Minibinder design against RuvA

The binder covered a surface of short helices and connecting loops on bacterial RuvA, a protein that recognises Holliday junctions during DNA recombination. All structures and outcomes described here were predicted by computer, and none was tested experimentally.

Target sequence: MIAIVRGKIFTSAPGMVAVDTGAGIILQLVVPVSAYPQLRENQDVILHTILKIKDEDVVLYGFPQSREKALFEKLISVSGIGPKIAMSCISAMAADEWIAAIAGADVAGISSIPGIGKKTAQRLILELTGKLEFQNEIPDANTQLRSDLISGLANLGYPLKGARETVNRILKENPPTAGFEVLFKIIMKKMKS

Starting binder, 63 residues: PKEEWKKAYEEFEERMKKAGGAFRRPREIAEAMFEKLEEKGSPSPEEEREFRAFLRAVLELAQ

Each round made several changes to the running best. Changed residues belong to the binder, and the partners they touch belong to RuvA.

Round 1 tried p.Phe23Trp/p.Glu50Arg/p.Phe54Tyr. Loop residue Phe23 had rested on RuvA's Ala92, Ile113 and Pro114. In helix 3, Glu50 had touched Tyr36 and paired with Arg40, while Phe54 covered Val33, Tyr36 and Pro37. Due to these changes, the predicted interaction was reinforced, and all were carried forward. Trp23 lost Pro114, Tyr54 kept the same partners, and Arg50 hydrogen-bonded to Tyr36, including its backbone. That bonding may have outweighed the like charge of nearby Arg40, although no change was isolated.

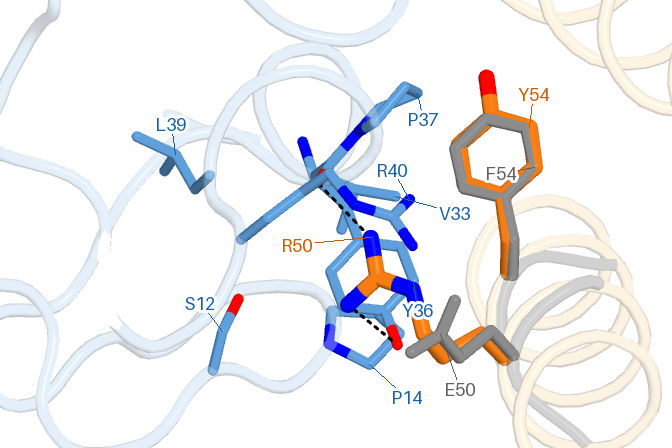
The p.Phe54Tyr/p.Glu50Arg changes near RuvA's Val33, Tyr36, Pro37 and Arg40, with old side chains gray, new ones orange and target residues blue. Only one of the repeated predictions is pictured each time, with dashes for its possible hydrogen bonds; a bond that most other predictions lack is treated as absent in the text.

Round 2 tried p.Ala22Tyr/p.Met33Asp/p.Tyr54Trp/p.Leu61Trp. Ala22 had touched RuvA's Met93, and Met33, in helix 2, had touched Pro37. Tyr54 lay across Val33, Tyr36 and Pro37, with Leu61 also on Val33. Introduced into this binder, the set was a large setback for predicted binding. Tyr22, Trp54 and Trp61 hydrogen-bonded to Asp106, the Val33 backbone and Ser88 respectively, but Asp33 hardly reached Pro37 and Trp61 left Val33. Lost nonpolar packing may have cost more than the new bonds returned.

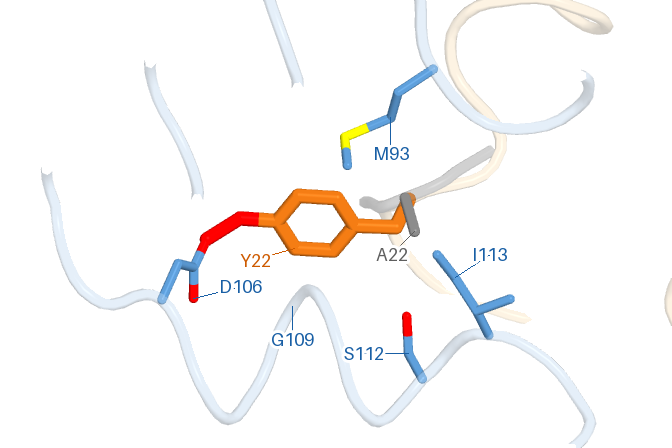
The p.Ala22Tyr change near RuvA's Met93, Asp106 and Gly109.

Round 3 tried p.Arg25His/p.Tyr54Arg. Arg25, in helix 2, had formed a salt bridge with RuvA's Glu68 and touched Ala94; Tyr54 had covered Val33, Tyr36 and Pro37. Modelled with the target, the variant was seemingly a much weaker binder. It could not be placed reliably, so its contacts were unknown. Histidine is short and mostly uncharged, and arginine puts charge on a largely nonpolar patch, so either could have been responsible.

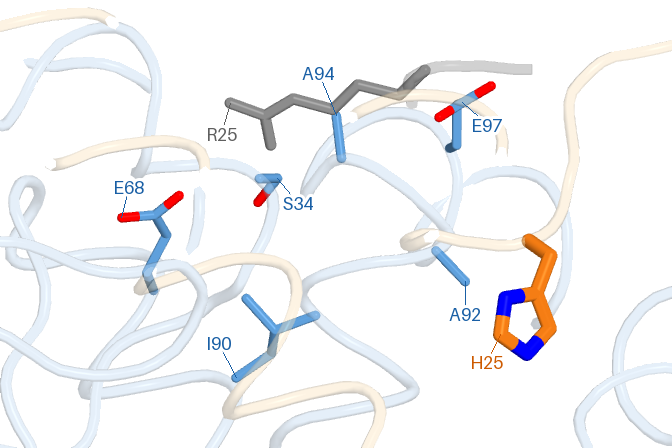
The p.Arg25His change, overlaid on the earlier pose, near RuvA's Ser34, Glu68 and Ala94.

Round 4 tried p.Ile29Phe/p.Ala53Asn/p.Val58Ile. Ile29, in helix 2, had sat against RuvA's Ser34 and Pro37, while Ala53 only grazed Pro14 and Val58 grazed Val33. The predicted effect on binding, judged against the running best, was a reduction. Asn53 and Ile58 made firmer contact, but Phe29 lost Ser34, and the binder's Trp23 and Ala57 came away from Ile113 and Val33. The larger side chains may have disturbed the fit.

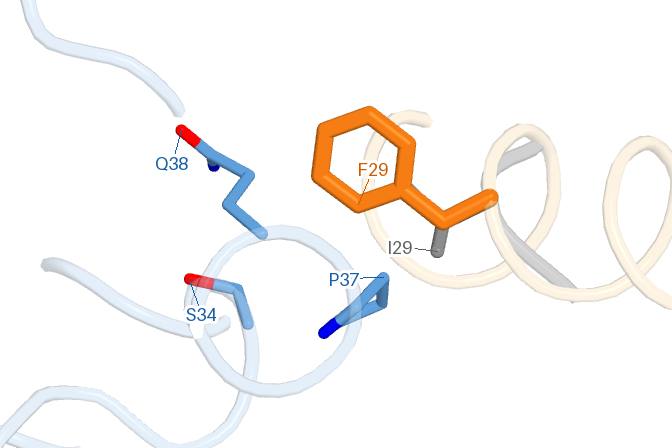
The p.Ile29Phe change near RuvA's Ser34, Pro37 and Gln38.

Round 5 tried p.Pro26Ser/p.Ala53Glu. Pro26, early in helix 2, had rested on RuvA's Ala92, and Ala53 had just reached Pro14. Carrying these changes, the binder was predicted to be much stronger than the running best, and both were kept. Ser26 hydrogen-bonded to the Ser91 backbone, and Glu53 to Tyr36. The binder's Arg24 gained a backbone bond to Ala92, while its Trp23 traded Ile113 for Ser91. Proline has no amide hydrogen to donate, so replacing it plausibly let the two backbones pair.

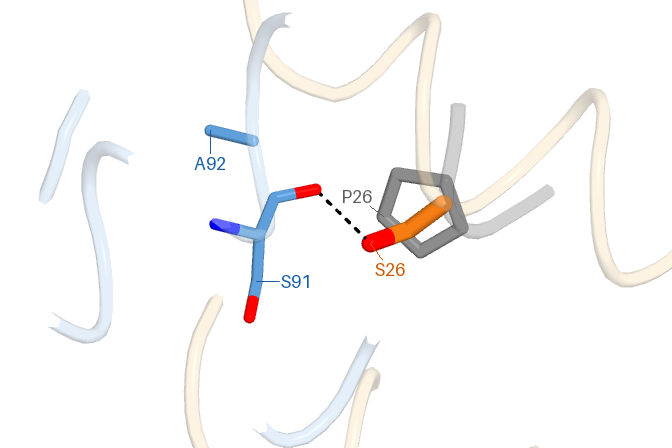
The p.Pro26Ser change beside RuvA's Ser91 and Ala92.

Round 6 tried p.Glu10Arg/p.Glu13Arg/p.Arg25Lys. The glutamates, in helix 1, had no lasting target contact. Arg25 had lain among RuvA's Ser34, Ser91, Met93 and Ala94, pairing with Glu68 and bonding to the backbones of Ile90 and Ala92. With these changes, the predicted interaction was essentially undisturbed, and the running best stood. The new arginines stayed clear of RuvA and Lys25 reproduced the old contacts, suggesting that either long, positive side chain suited this site.

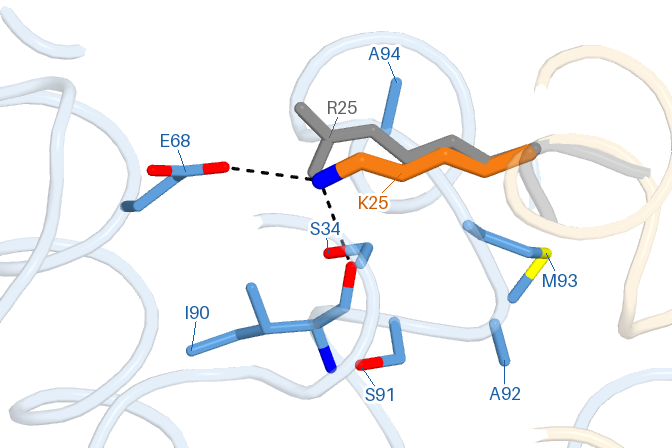
The p.Arg25Lys change among RuvA's Ser34, Glu68, Ile90 and Ala92.

Round 7 tried p.Arg50Tyr/p.Ala57Tyr/p.Gln63Met. Arg50 had bonded to the backbones of RuvA's Tyr36 and Pro37, Ala57 had fitted against Pro14 and Val33, and the terminal Gln63 had brushed Pro114. In this binder, the combination was a major setback for predicted binding. No dependable arrangement of the complex emerged. Losing arginine's hydrogen bonds and forcing a ring into alanine's space were both possible causes.

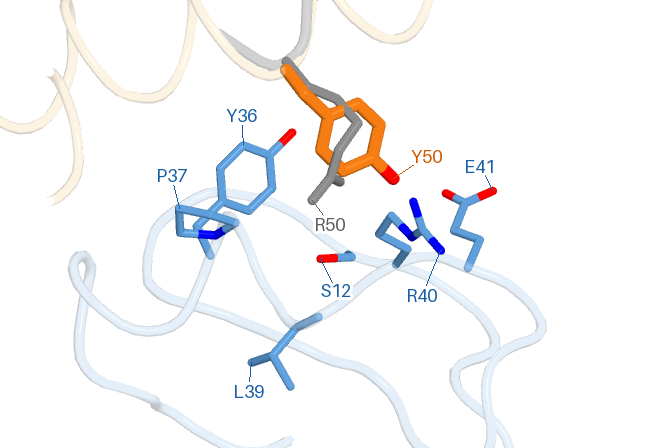
The p.Arg50Tyr change, overlaid on the earlier pose, near RuvA's Tyr36, Pro37 and Arg40.

Round 8 tried p.Ala19Arg/p.Arg25Leu/p.Ile29Thr. Ala19, in helix 1, had skimmed RuvA's Ser112, Arg25 had engaged Glu68 and Ile90, and Ile29 had touched Ser34 and Pro37. The modelled variant appeared to be a weaker binder. Arg19 remained marginal and Thr29 lost Ser34. Leu25 kept much of the packing but neither the salt bridge nor the Ile90 bond, suggesting that filling this site was not enough without a charged tip.

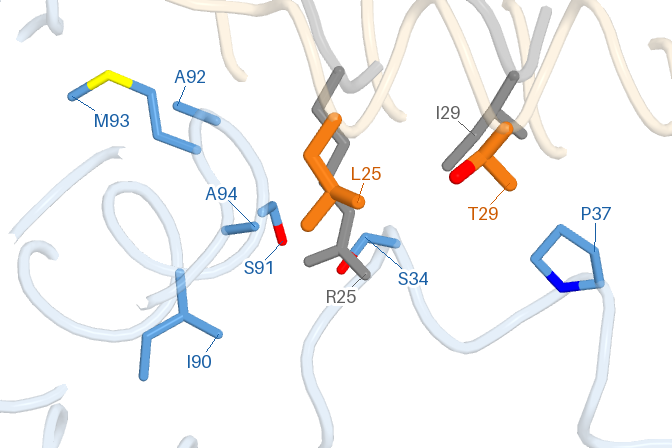
The p.Arg25Leu/p.Ile29Thr changes near RuvA's Ser34, Pro37 and Ile90.

Round 9 tried p.Ala19Leu/p.Arg24His/p.Arg50Leu/p.Ala57Ile. Ala19 had skimmed RuvA's Ser112, and Arg24 had paired with Glu97. Arg50 had bonded to Tyr36 and Pro37, and Ala57 had touched Pro14 and Val33. Against the running best, the effect was a large reduction in predicted binding. Leu19 and Ile57 gained no partners, and Leu50 merely leaned on Tyr36. His24 kept the Ala92 backbone bond but left Glu97 for Lys161 and Arg164, and the binder's Arg27 came near the like charge of Lys161. Losing both arginines' polar contacts probably contributed.

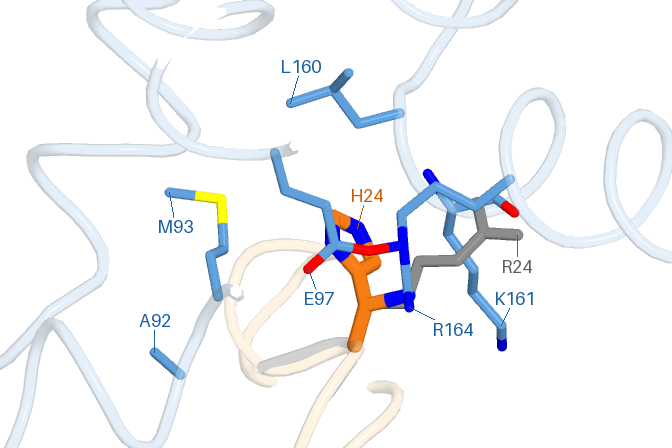
The p.Arg24His change near RuvA's Glu97, Lys161 and Arg164.

Round 10 tried p.Arg24Gln/p.Ile29Glu/p.Glu53Leu/p.Leu61Asn. Arg24 had paired with RuvA's Glu97 and Glu53 had bonded to Tyr36, while Ile29 touched Ser34 and Pro37, and Leu61 touched Val33. With this set, the binder was expected to be weaker than the running best. Gln24 still touched Glu97 but formed no salt bridge, and the other new residues made only glancing contact. Polar side chains at 29 and 61 probably suited their largely nonpolar partners poorly.

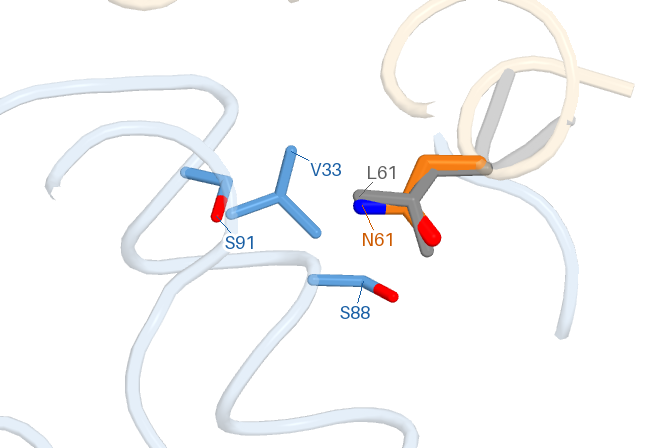
The p.Leu61Asn change near RuvA's Val33, Ser88 and Ser91.

Round 11 tried p.Ala22Tyr/p.Arg25Asn/p.Ile29His/p.Ala57Val. Ala22 had lain loosely near RuvA's Met93 and Ile113, and Arg25 had paired with Glu68. Ile29 had touched Ser34 and Pro37, and Ala57 had touched Pro14 and Val33. Due to these changes, the predicted interaction was severely undermined. Tyr22 bonded to Asp106, Val57 kept its partners, and His29 exchanged Ser34 for Lys172. Asn25 bonded to Ser34 and Ile90 but lost Glu68. New salt bridges from the binder to Arg169 and Lys172 apparently could not compensate.

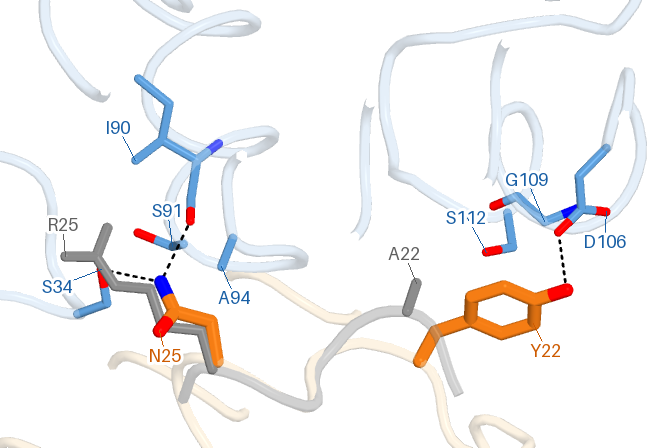
The p.Arg25Asn/p.Ala22Tyr changes near RuvA's Ser34, Ile90 and Asp106.

Round 12 tried p.Trp23Phe/p.Arg50Glu/p.Leu61Ala. Trp23 had rested on RuvA's Ser91 and Ala92, Arg50 had bonded to Tyr36 and Pro37, and Leu61 had covered Val33. Introduced together, they were a large setback for predicted binding. Phe23 added Ser88 and Pro114, but Ala61 lost Val33, and Glu50 lost the backbone bonds without regaining the starting salt bridge to Arg40. The helix 3 changes were the likelier cause, since glutamate cannot donate to backbone carbonyls and alanine has little reach.

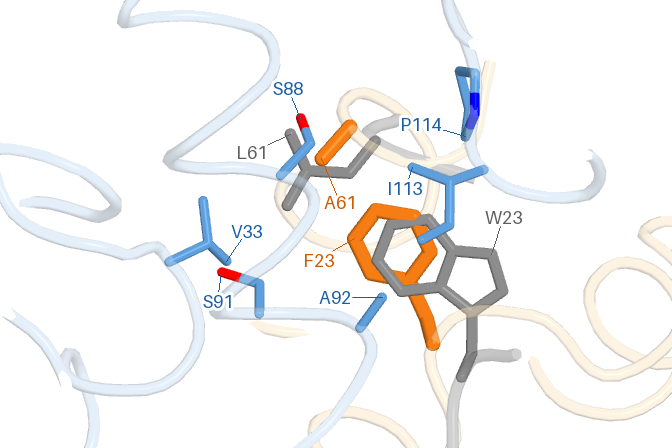
The p.Trp23Phe/p.Leu61Ala changes near RuvA's Val33, Ser88, Ala92 and Pro114.

Round 13 tried p.Pro1Ser/p.Arg25Lys/p.Glu28Arg/p.Arg56Glu. Pro1 and Arg56 had no persistent target contact. Arg25 had paired with RuvA's Glu68, and Glu28, in helix 2, had sat near the like charge of Glu97. In the modelled complex, the variant was seemingly a stronger binder, and it became the running best. Ser1 and Glu56 stayed free, Lys25 kept arginine's contacts and added a bond to Ser34, and Arg28 formed a salt bridge with Glu97. Since Lys25 had brought no evident gain in round 6, turning repulsion into attraction at 28 was the likeliest explanation.

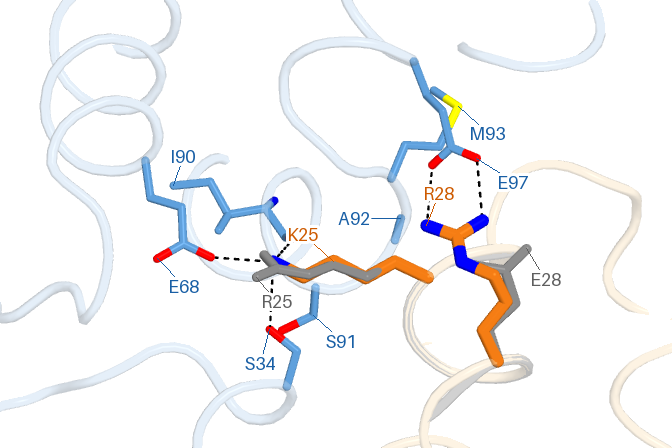
The p.Arg25Lys/p.Glu28Arg changes near RuvA's Ser34, Glu68 and Glu97.

Round 14 tried p.Ala22Arg/p.Arg49Trp/p.Ala62Tyr. Ala22 had touched RuvA's Ile113, while Arg49 and Ala62, in helix 3, had brushed Tyr36 and Pro114 respectively. The predicted effect, judged against the running best, was a steep reduction in binding. Arg22 shifted to Gly109 and Ser112, Trp49 found no lasting partner, Tyr62 stayed marginal, and the binder's Ala57 lost Val33. These modest differences did not explain the size of the drop.

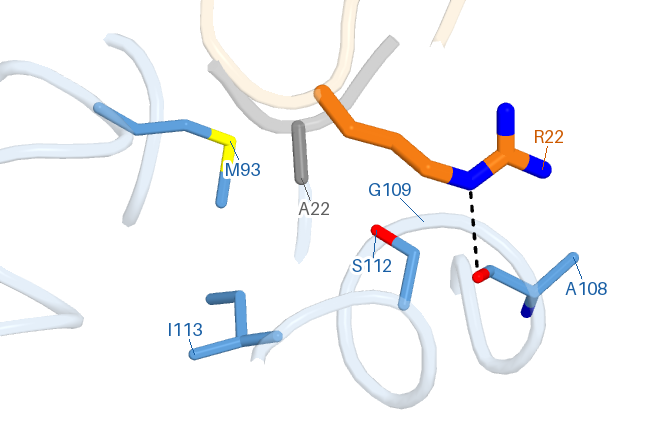
The p.Ala22Arg change near RuvA's Gly109, Ser112 and Ile113.

Round 15 tried p.Trp23Phe/p.Lys25Arg/p.Glu53Ala/p.Tyr54Phe. Trp23 had touched RuvA's Ser91 and Ala92, and Lys25 had engaged Glu68 and Ser34. Glu53 had bonded to Tyr36, and Tyr54 had covered Val33, Tyr36 and Pro37. Carrying these reversions, the binder was predicted to be about as strong as the running best, which was retained. Both new rings kept their predecessors' partners, Phe23 adding Ser88 and Pro114. Arg25 held Glu68, and Ala53 traded the Tyr36 bond for contact with Pro14. This tolerance pointed to Arg50 and Ser26 as the likelier sources of the gains in rounds 1 and 5.

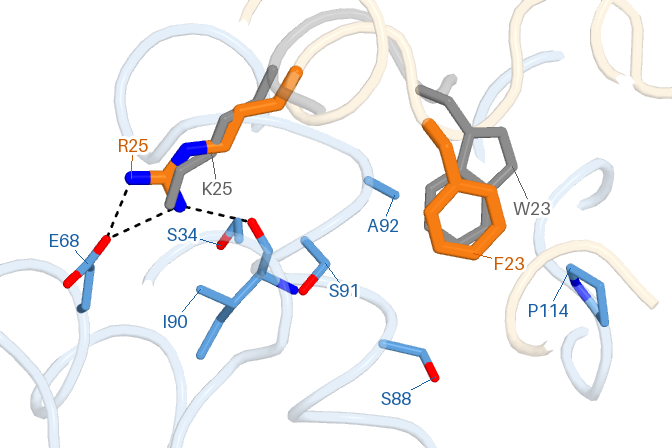
The p.Lys25Arg/p.Trp23Phe changes near RuvA's Glu68, Ser91, Ala92 and Pro114.

Round 16 tried p.Arg24Gly/p.Arg50Lys/p.Glu53Asp/p.Tyr54Val. Arg24 had engaged RuvA's Ala92, Met93 and Glu97, while the other residues had surrounded Tyr36, with Arg50 and Tyr54 also reaching Pro37. With these changes, the predicted interaction was badly undermined. The model could not settle on a placement for the binder. Shortening side chains on both binding helices probably removed too much at once.

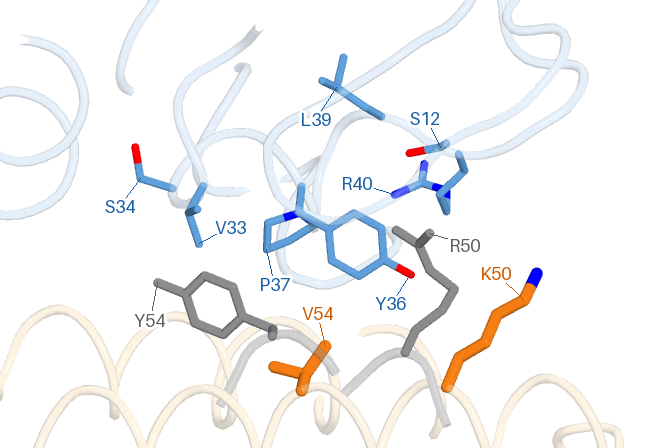
The p.Arg50Lys/p.Tyr54Val changes, overlaid on the earlier pose, near RuvA's Val33, Tyr36 and Pro37.

The overall best was the round 13 design, which also carried the changes from rounds 1 and 5. It had a confidently modelled interface and far better predicted binding than the start.

Final binder: SKEEWKKAYEEFEERMKKAGGAWRKSRRIAEAMFEKLEEKGSPSPEEERRFREYLEAVLELAQ

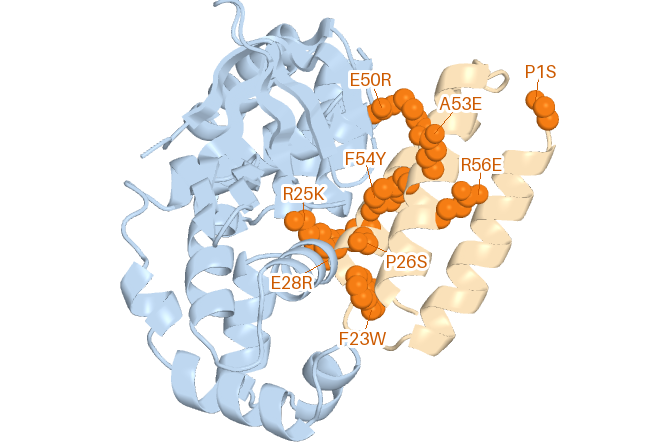
The final complex, with RuvA pale blue, the binder pale orange and side chains that differ from the start as orange spheres.

Because changes came in groups, preferences at single positions remained inferences. In and just before binder helix 2, the predictions favored tryptophan or phenylalanine at 23, and serine at 26 to pair with RuvA's Ser91 backbone. They also favored positive charge facing the target's glutamates: lysine or arginine at 25 for Glu68, and arginine at 24 and 28 for Glu97.

Around RuvA's Pro14, Val33, Tyr36 and Pro37, the predictions favored binder Arg50 as a donor to the backbone, tyrosine or phenylalanine at 54, a small Ala57, and nonpolar Ile29, Met33 and Leu61. Position 53 accepted glutamate or alanine. Predicted binding fell in every variant that enlarged binder Ala22 or Ala57, removed the charge at 24 or 25, or replaced Ile29, Arg50 or Leu61, so those were the changes to avoid, even where they offered new contacts at the edge of the site.